Target, the GatD glutamine-hydrolyzing subunit of lipid II isoglutaminyl synthase from a Terrabacteria group organism: MPHINIYHLYPQHLNLCGDRGNILALLQRSRWHGLETRVVPVPPGGRIDFRHCDLLYMGGGQDSQQKIVVAALRKYLHELRAAVEAGLVVLAISGSYQLLGRYIVTAKGERIPGLNLLDFYTTGGKRIAGDIVTSCSLWSPPKTLVGFENHSGRTFLGKRLKPLGKVLRGYGNNGRDGTEGVRYKNVIGTYMHGALLPKNPWLTDCLLKKALEYRQINCRLKSLDDKLELAAHKFIINRNSTFFFRKRRSSFYEAK

Starting design, a 63-residue minibinder with three helices: SEQEERRNLQQVSKFEDNAEQVEDEEDLEEFIRMALEGAEDNPELKELLEEASKQVLEEFRNR

The binder's first helix lies across a site that runs from target R31 and W32, past L24, P198 and L228, to F148 and R239. Its third helix sits beside target N15, L16 and R20. All structures and effects on binding described here come from computation, and none has been measured.

## Mutant 1: V12I

Q: What does V12I, a slightly larger branched side chain in the binder's first helix, do?

A: It is predicted to be harmless, ranking about level with the starting design, which stays in place. Isoleucine rests against target L24 just as valine does, so the extra carbon appears to add little. Elsewhere, binder Q55 loses its hydrogen bond to the backbone of target R20, with no evident net cost.

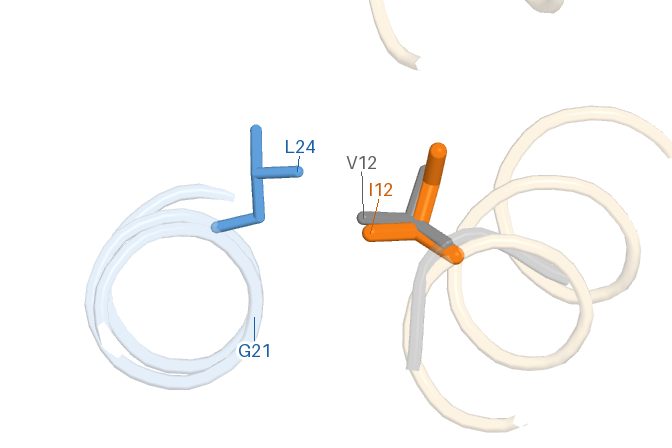
V12I beside target G21 and L24, with the old side chain in gray, the new one in orange and the target's residues in blue. The close-ups each come from a single predicted structure, whose polar contacts are dashed; only those that persist from model to model count as bonds in the text.

## Mutant 2: S13E+D27Y

Q: How does the binder fare with S13E+D27Y, in its first and second helices?

A: Predicted binding is far weaker, and the pair is dropped. In the starting design, binder S13 sits against target P198, while D27 has no lasting partner on the target. The mutant cannot be placed reliably, so its contacts are unknown. A longer, charged glutamate may not fit where serine does, but the tyrosine could also be responsible.

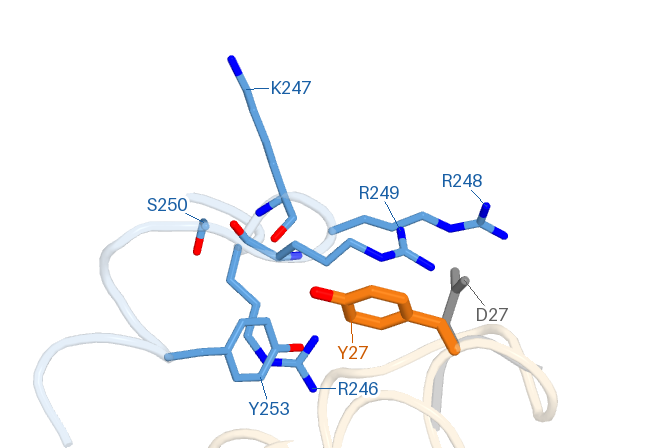
D27Y, with the mutant laid onto the earlier design's pose, near target R246, R248, R249 and Y253.

## Mutant 3: K14E+N62L

Q: What follows from K14E+N62L, a charge reversal in the first helix and a leucine near the binder's end?

A: The mutant ranks worse, so the starting design remains the best design so far. Neither lysine nor glutamate at binder position 14 holds a consistent contact here. At position 62, leucine leans on target Q62, which asparagine only grazes.

Elsewhere, binder V12 leaves target L24, binder E16 loses its contact with target G18 and its bond to the R20 backbone, and binder R63 nears the like-charged target R127. Binder E59 gains a bond to the target C17 backbone. The first helix may be less well seated, though neither change can be singled out.

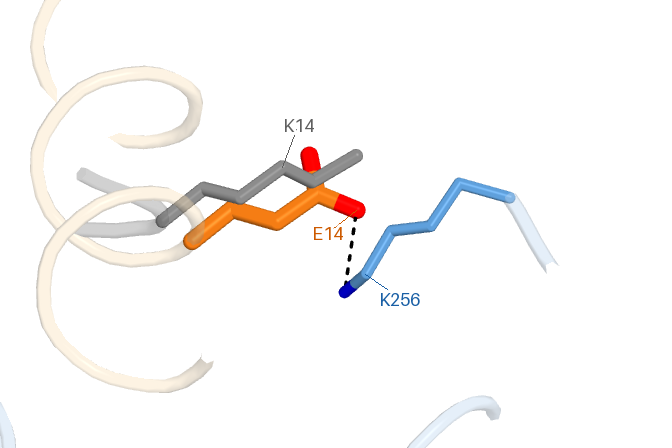
K14E shown with target K256.

## Mutant 4: R7Q+N18Y

Q: What happens with R7Q+N18Y, which removes a positive charge and adds an aromatic ring in the first helix?

A: The modelled interaction gets stronger, and this mutant becomes the best design so far. Binder R7 lies against target L228, whereas Q7 only brushes it. Binder N18 skims target F252 and Y253, while Y18 settles against target R248.

A tyrosine ring offers a broad surface for an arginine side chain, and shedding a positive charge may suit an arginine-rich site. Either could explain the gain, since the changes are tested only together. Both are carried forward.

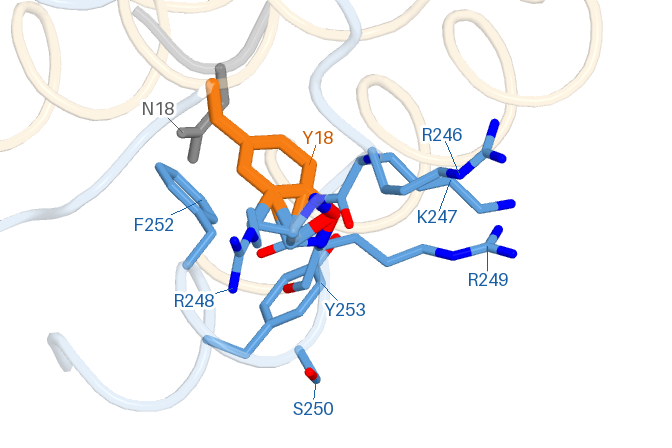
N18Y near target R246, R248, F252 and Y253.

## Mutant 5: V12L+E23Q

Q: What is the effect of V12L+E23Q, in the first helix and the loop after it?

A: Predicted binding is about unchanged, and the pair is not kept. Binder L12 makes only glancing contact with target R20, G21 and L24, where valine rests on L24. Binder Q23 lies against target F244, replacing glutamate's faint contact with target R127.

Binder E16 loses its bonds to the backbone of target R20 and G21, while binder L9, F31 and E59 gain contacts with target G21, F245 and C17, respectively. The gains and losses may roughly cancel.

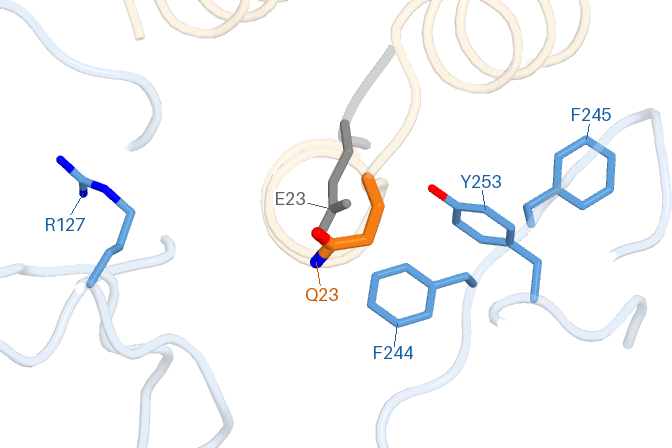
E23Q among target R127, F244, F245 and Y253.

## Mutant 6: E23Q

Q: What does the loop change E23Q do alone?

A: It ranks about the same as the best design so far, which stands. Binder position 23 trades a marginal contact with target R127 for an equally marginal one with target F244. In this design it sits at the rim of the interface, which probably explains why its charge matters little.

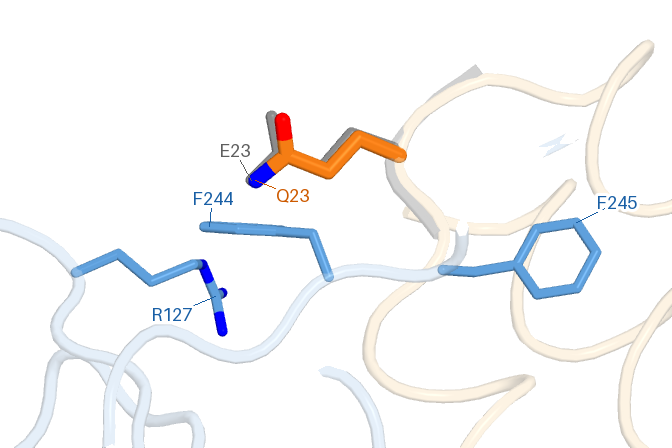
E23Q with target R127, F244 and F245.

## Mutant 7: V12L

Q: And what does V12L do alone?

A: It too is predicted to be harmless, and is left behind. Leucine again only grazes target R20, G21 and L24, and the binder shifts on the target. Binder E16 loses its bonds to the target R20 and G21 backbone, and binder E20 moves off target H193, while binder E59 gains a hold on target C17. Position 12 seems to accept valine, isoleucine or leucine without rewarding extra size.

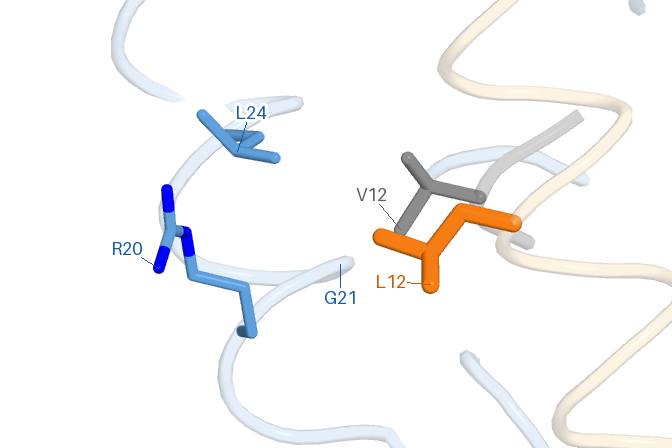
V12L beside target R20, G21 and L24.

## Mutant 8: K14F

Q: How does K14F, an aromatic ring in place of a first-helix lysine, turn out?

A: The change is predicted to be harmful and is discarded. In the best design so far, binder K14 lies against target F252, but phenylalanine finds no persistent partner. Lysine's flexible chain may reach a surface that a rigid ring cannot. The mutant containing K14E also ranks worse, although it carries a second change.

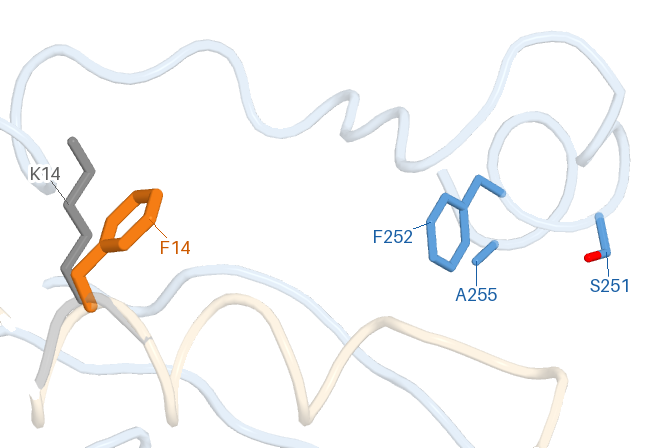
K14F near target S251, F252 and A255.

## Mutant 9: F15I

Q: What about F15I, which removes the ring at the next binder position?

A: The ranking hardly moves, and F15 stays. Phenylalanine contacts target F252, and isoleucine gives that up. Binder E20 gains a hydrogen bond to target H193, while binder E16 leaves target C17 and binder R63 approaches the like-charged target R246. Touching F252 thus seems dispensable here, so the loss of that contact may not fully explain the K14F result.

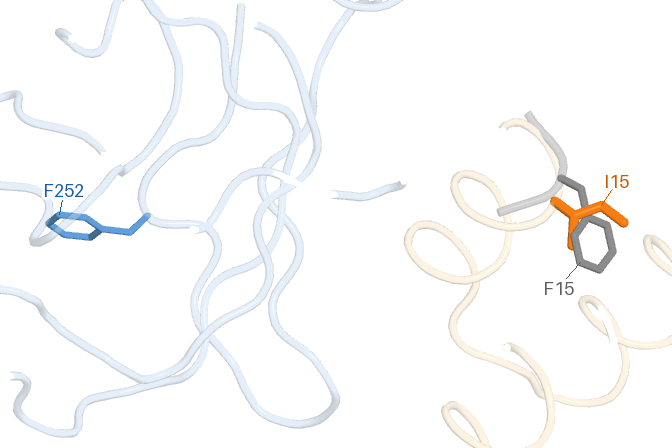
F15I beside target F252.

## Mutant 10: A19G

Q: What comes of A19G, removing a methyl group late in the first helix?

A: Predicted binding is weaker, so alanine is retained. Binder A19 has only a light touch on target C17, and glycine has none. Binder V12 also leaves target L24 and binder E16 loosens from target G18 and R20, although binder E59 gains a bond to the C17 backbone. Glycine favors helices less than alanine does, so a less stable helix is a plausible cause.

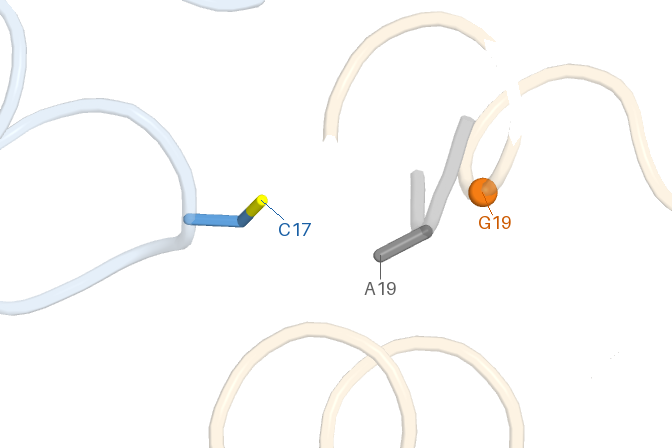
A19G beside target C17.

## Mutant 11: D17Y

Q: How does the design respond to D17Y, exchanging an acid for an aromatic residue in the first helix?

A: The change is predicted to be helpful, giving a new best design so far. Binder D17 forms a salt bridge with target R239 and a backbone hydrogen bond with target G194, but it also sits near the like-charged target D131.

Tyrosine gives up those interactions, hydrogen bonds to both D131 and R239, and nestles against target F148, F235 and I236. It probably suits this mixed pocket because its ring covers nonpolar surface while its neutral hydroxyl can partner either charge. Binder S13 also gains a bond to the target A195 backbone, and binder E23 a salt bridge with target R246. Y17 joins Q7 and Y18 from here on.

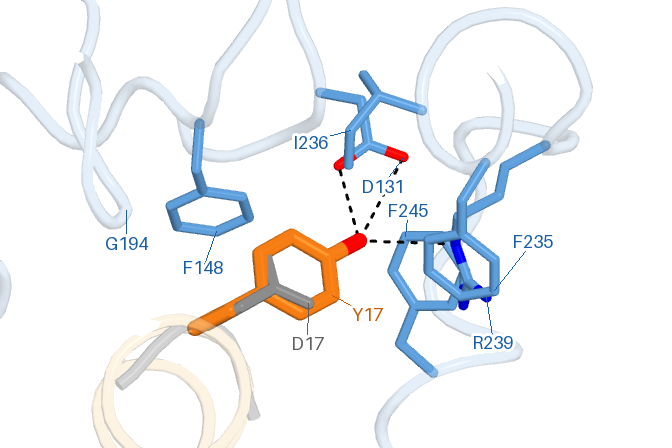
D17Y among target D131, F148, G194, F235, I236 and R239.

## Mutant 12: Q10R+E16L

Q: Where does Q10R+E16L, a pair of changes in the first helix, leave the design?

A: It ranks far worse and is set aside. Binder Q10 hydrogen bonds to the backbone of target P198 and rests on target L228. Binder E16 lies along target C17, G18 and R20, bonding to the backbone of G18, R20 and G21.

No dependable pose emerges for the mutant. Leucine cannot form side-chain hydrogen bonds, and arginine brings bulk and positive charge close to target K199, so either change or both could be at fault.

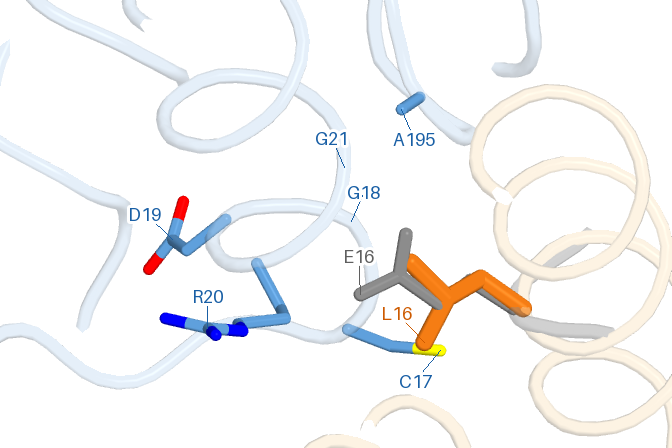
E16L, with the mutant laid onto the earlier design's pose, beside target C17, G18, D19, R20 and G21.

## Mutant 13: E5L

Q: What does E5L, a nonpolar residue near the start of the binder, bring?

A: The modelled interaction gets much weaker, and glutamate stays. Binder E5 forms a salt bridge with target R31 and both touches and hydrogen bonds to target W32. Leucine keeps none of this and merely brushes target Q28.

The binder shifts, with its Q10 leaving target L228, its V12 leaving target L24 and its E16 losing the bond to target G18. New contact between binder E59 and target C17 does not make up for this. As the only change, E5L suggests that the glutamate anchors this end of the helix.

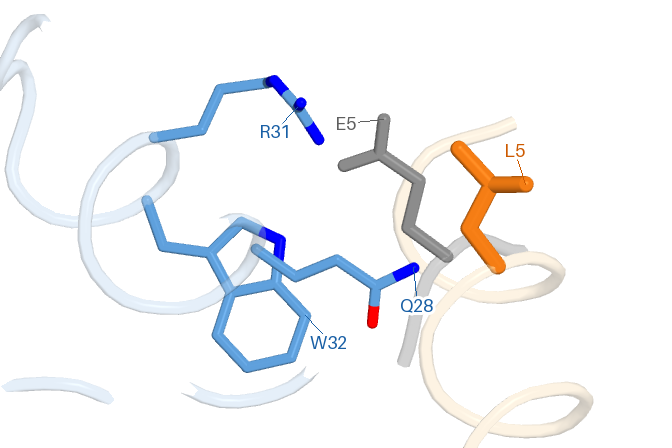
E5L near target Q28, R31 and W32.

## Mutant 14: S13L+E59L

Q: What results from S13L+E59L, placing leucines in the first and third helices?

A: Predicted binding is much weaker, and neither change is adopted. Binder S13 fits against target P198 and hydrogen bonds to target K199 and the A195 backbone. Binder E59 lies along target N15 and L16 and bonds to target Q62.

The mutant's position on the target is too uncertain to read contacts from. Both mutants that enlarge S13 fare very poorly, which hints at a tight space, but each carries a second change.

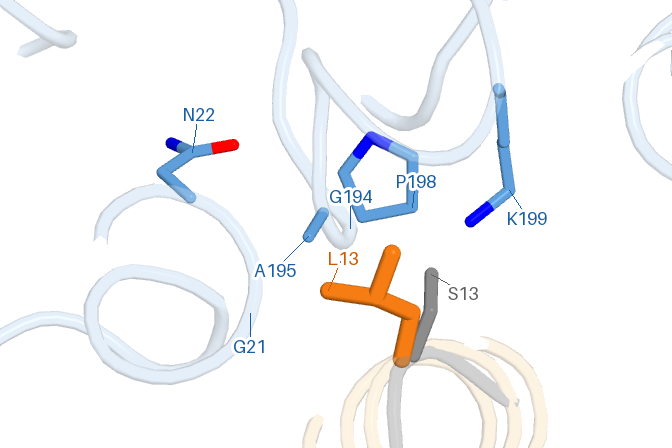
S13L, with the mutant laid onto the earlier design's pose, near target G21, N22, A195, P198 and K199.

## Mutant 15: E58L

Q: How does E58L, in the third helix, compare with the best design so far?

A: It is predicted to be very harmful and is not kept. Binder E58 hydrogen bonds to target N15, which a leucine side chain cannot do, and the mutant yields no trustworthy placement. That bond may help secure the third helix, though it hardly accounts for so large an effect alone.

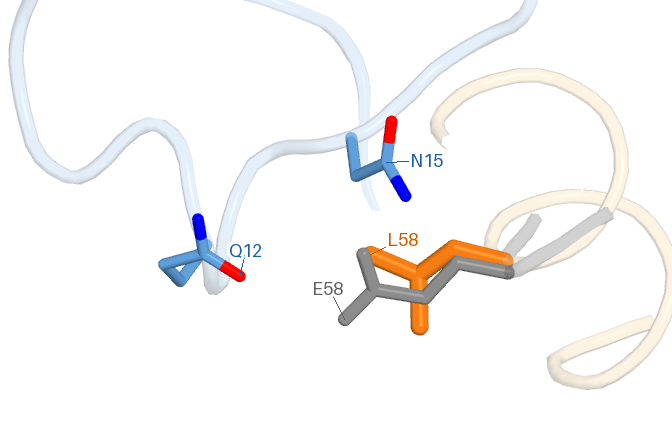
E58L, with the mutant laid onto the earlier design's pose, near target Q12 and N15.

## What the target asks of a binder

The best design overall is R7Q+D17Y+N18Y, which ranks far better than the start and has a confidently predicted interface: SEQEERQNLQQVSKFEYYAEQVEDEEDLEEFIRMALEGAEDNPELKELLEEASKQVLEEFRNR

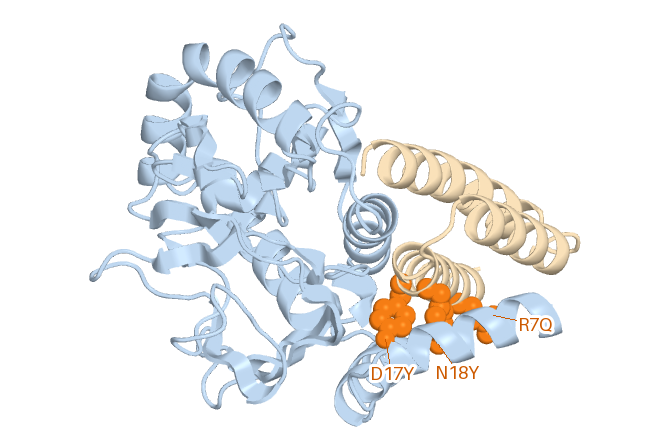
The whole final complex, with the target in pale blue, the binder in pale orange and the side chains that differ from the start as orange spheres.

The predictions favor a first helix held at both ends. Binder position 5 calls for a glutamate facing target R31 and W32, and position 17 for a tyrosine that bridges target D131 and R239 while covering F148, F235 and I236. Between them, binder L9 and a medium nonpolar residue at position 12 cover target L24. Binder Q10, a small S13 and E16 bond to the target's backbone and look worth keeping, though they are changed only in paired mutants. Q7 and Y18 are favored as a pair.

On the third helix, the predictions favor glutamate at position 58, with polar Q55 and E59 alongside it at target N15. Binder positions 15 and 23 tolerate the changes tried. The modelled results argue against glycine at position 19, phenylalanine at position 14 and, above all, leucine in place of the binder's hydrogen-bonding glutamates.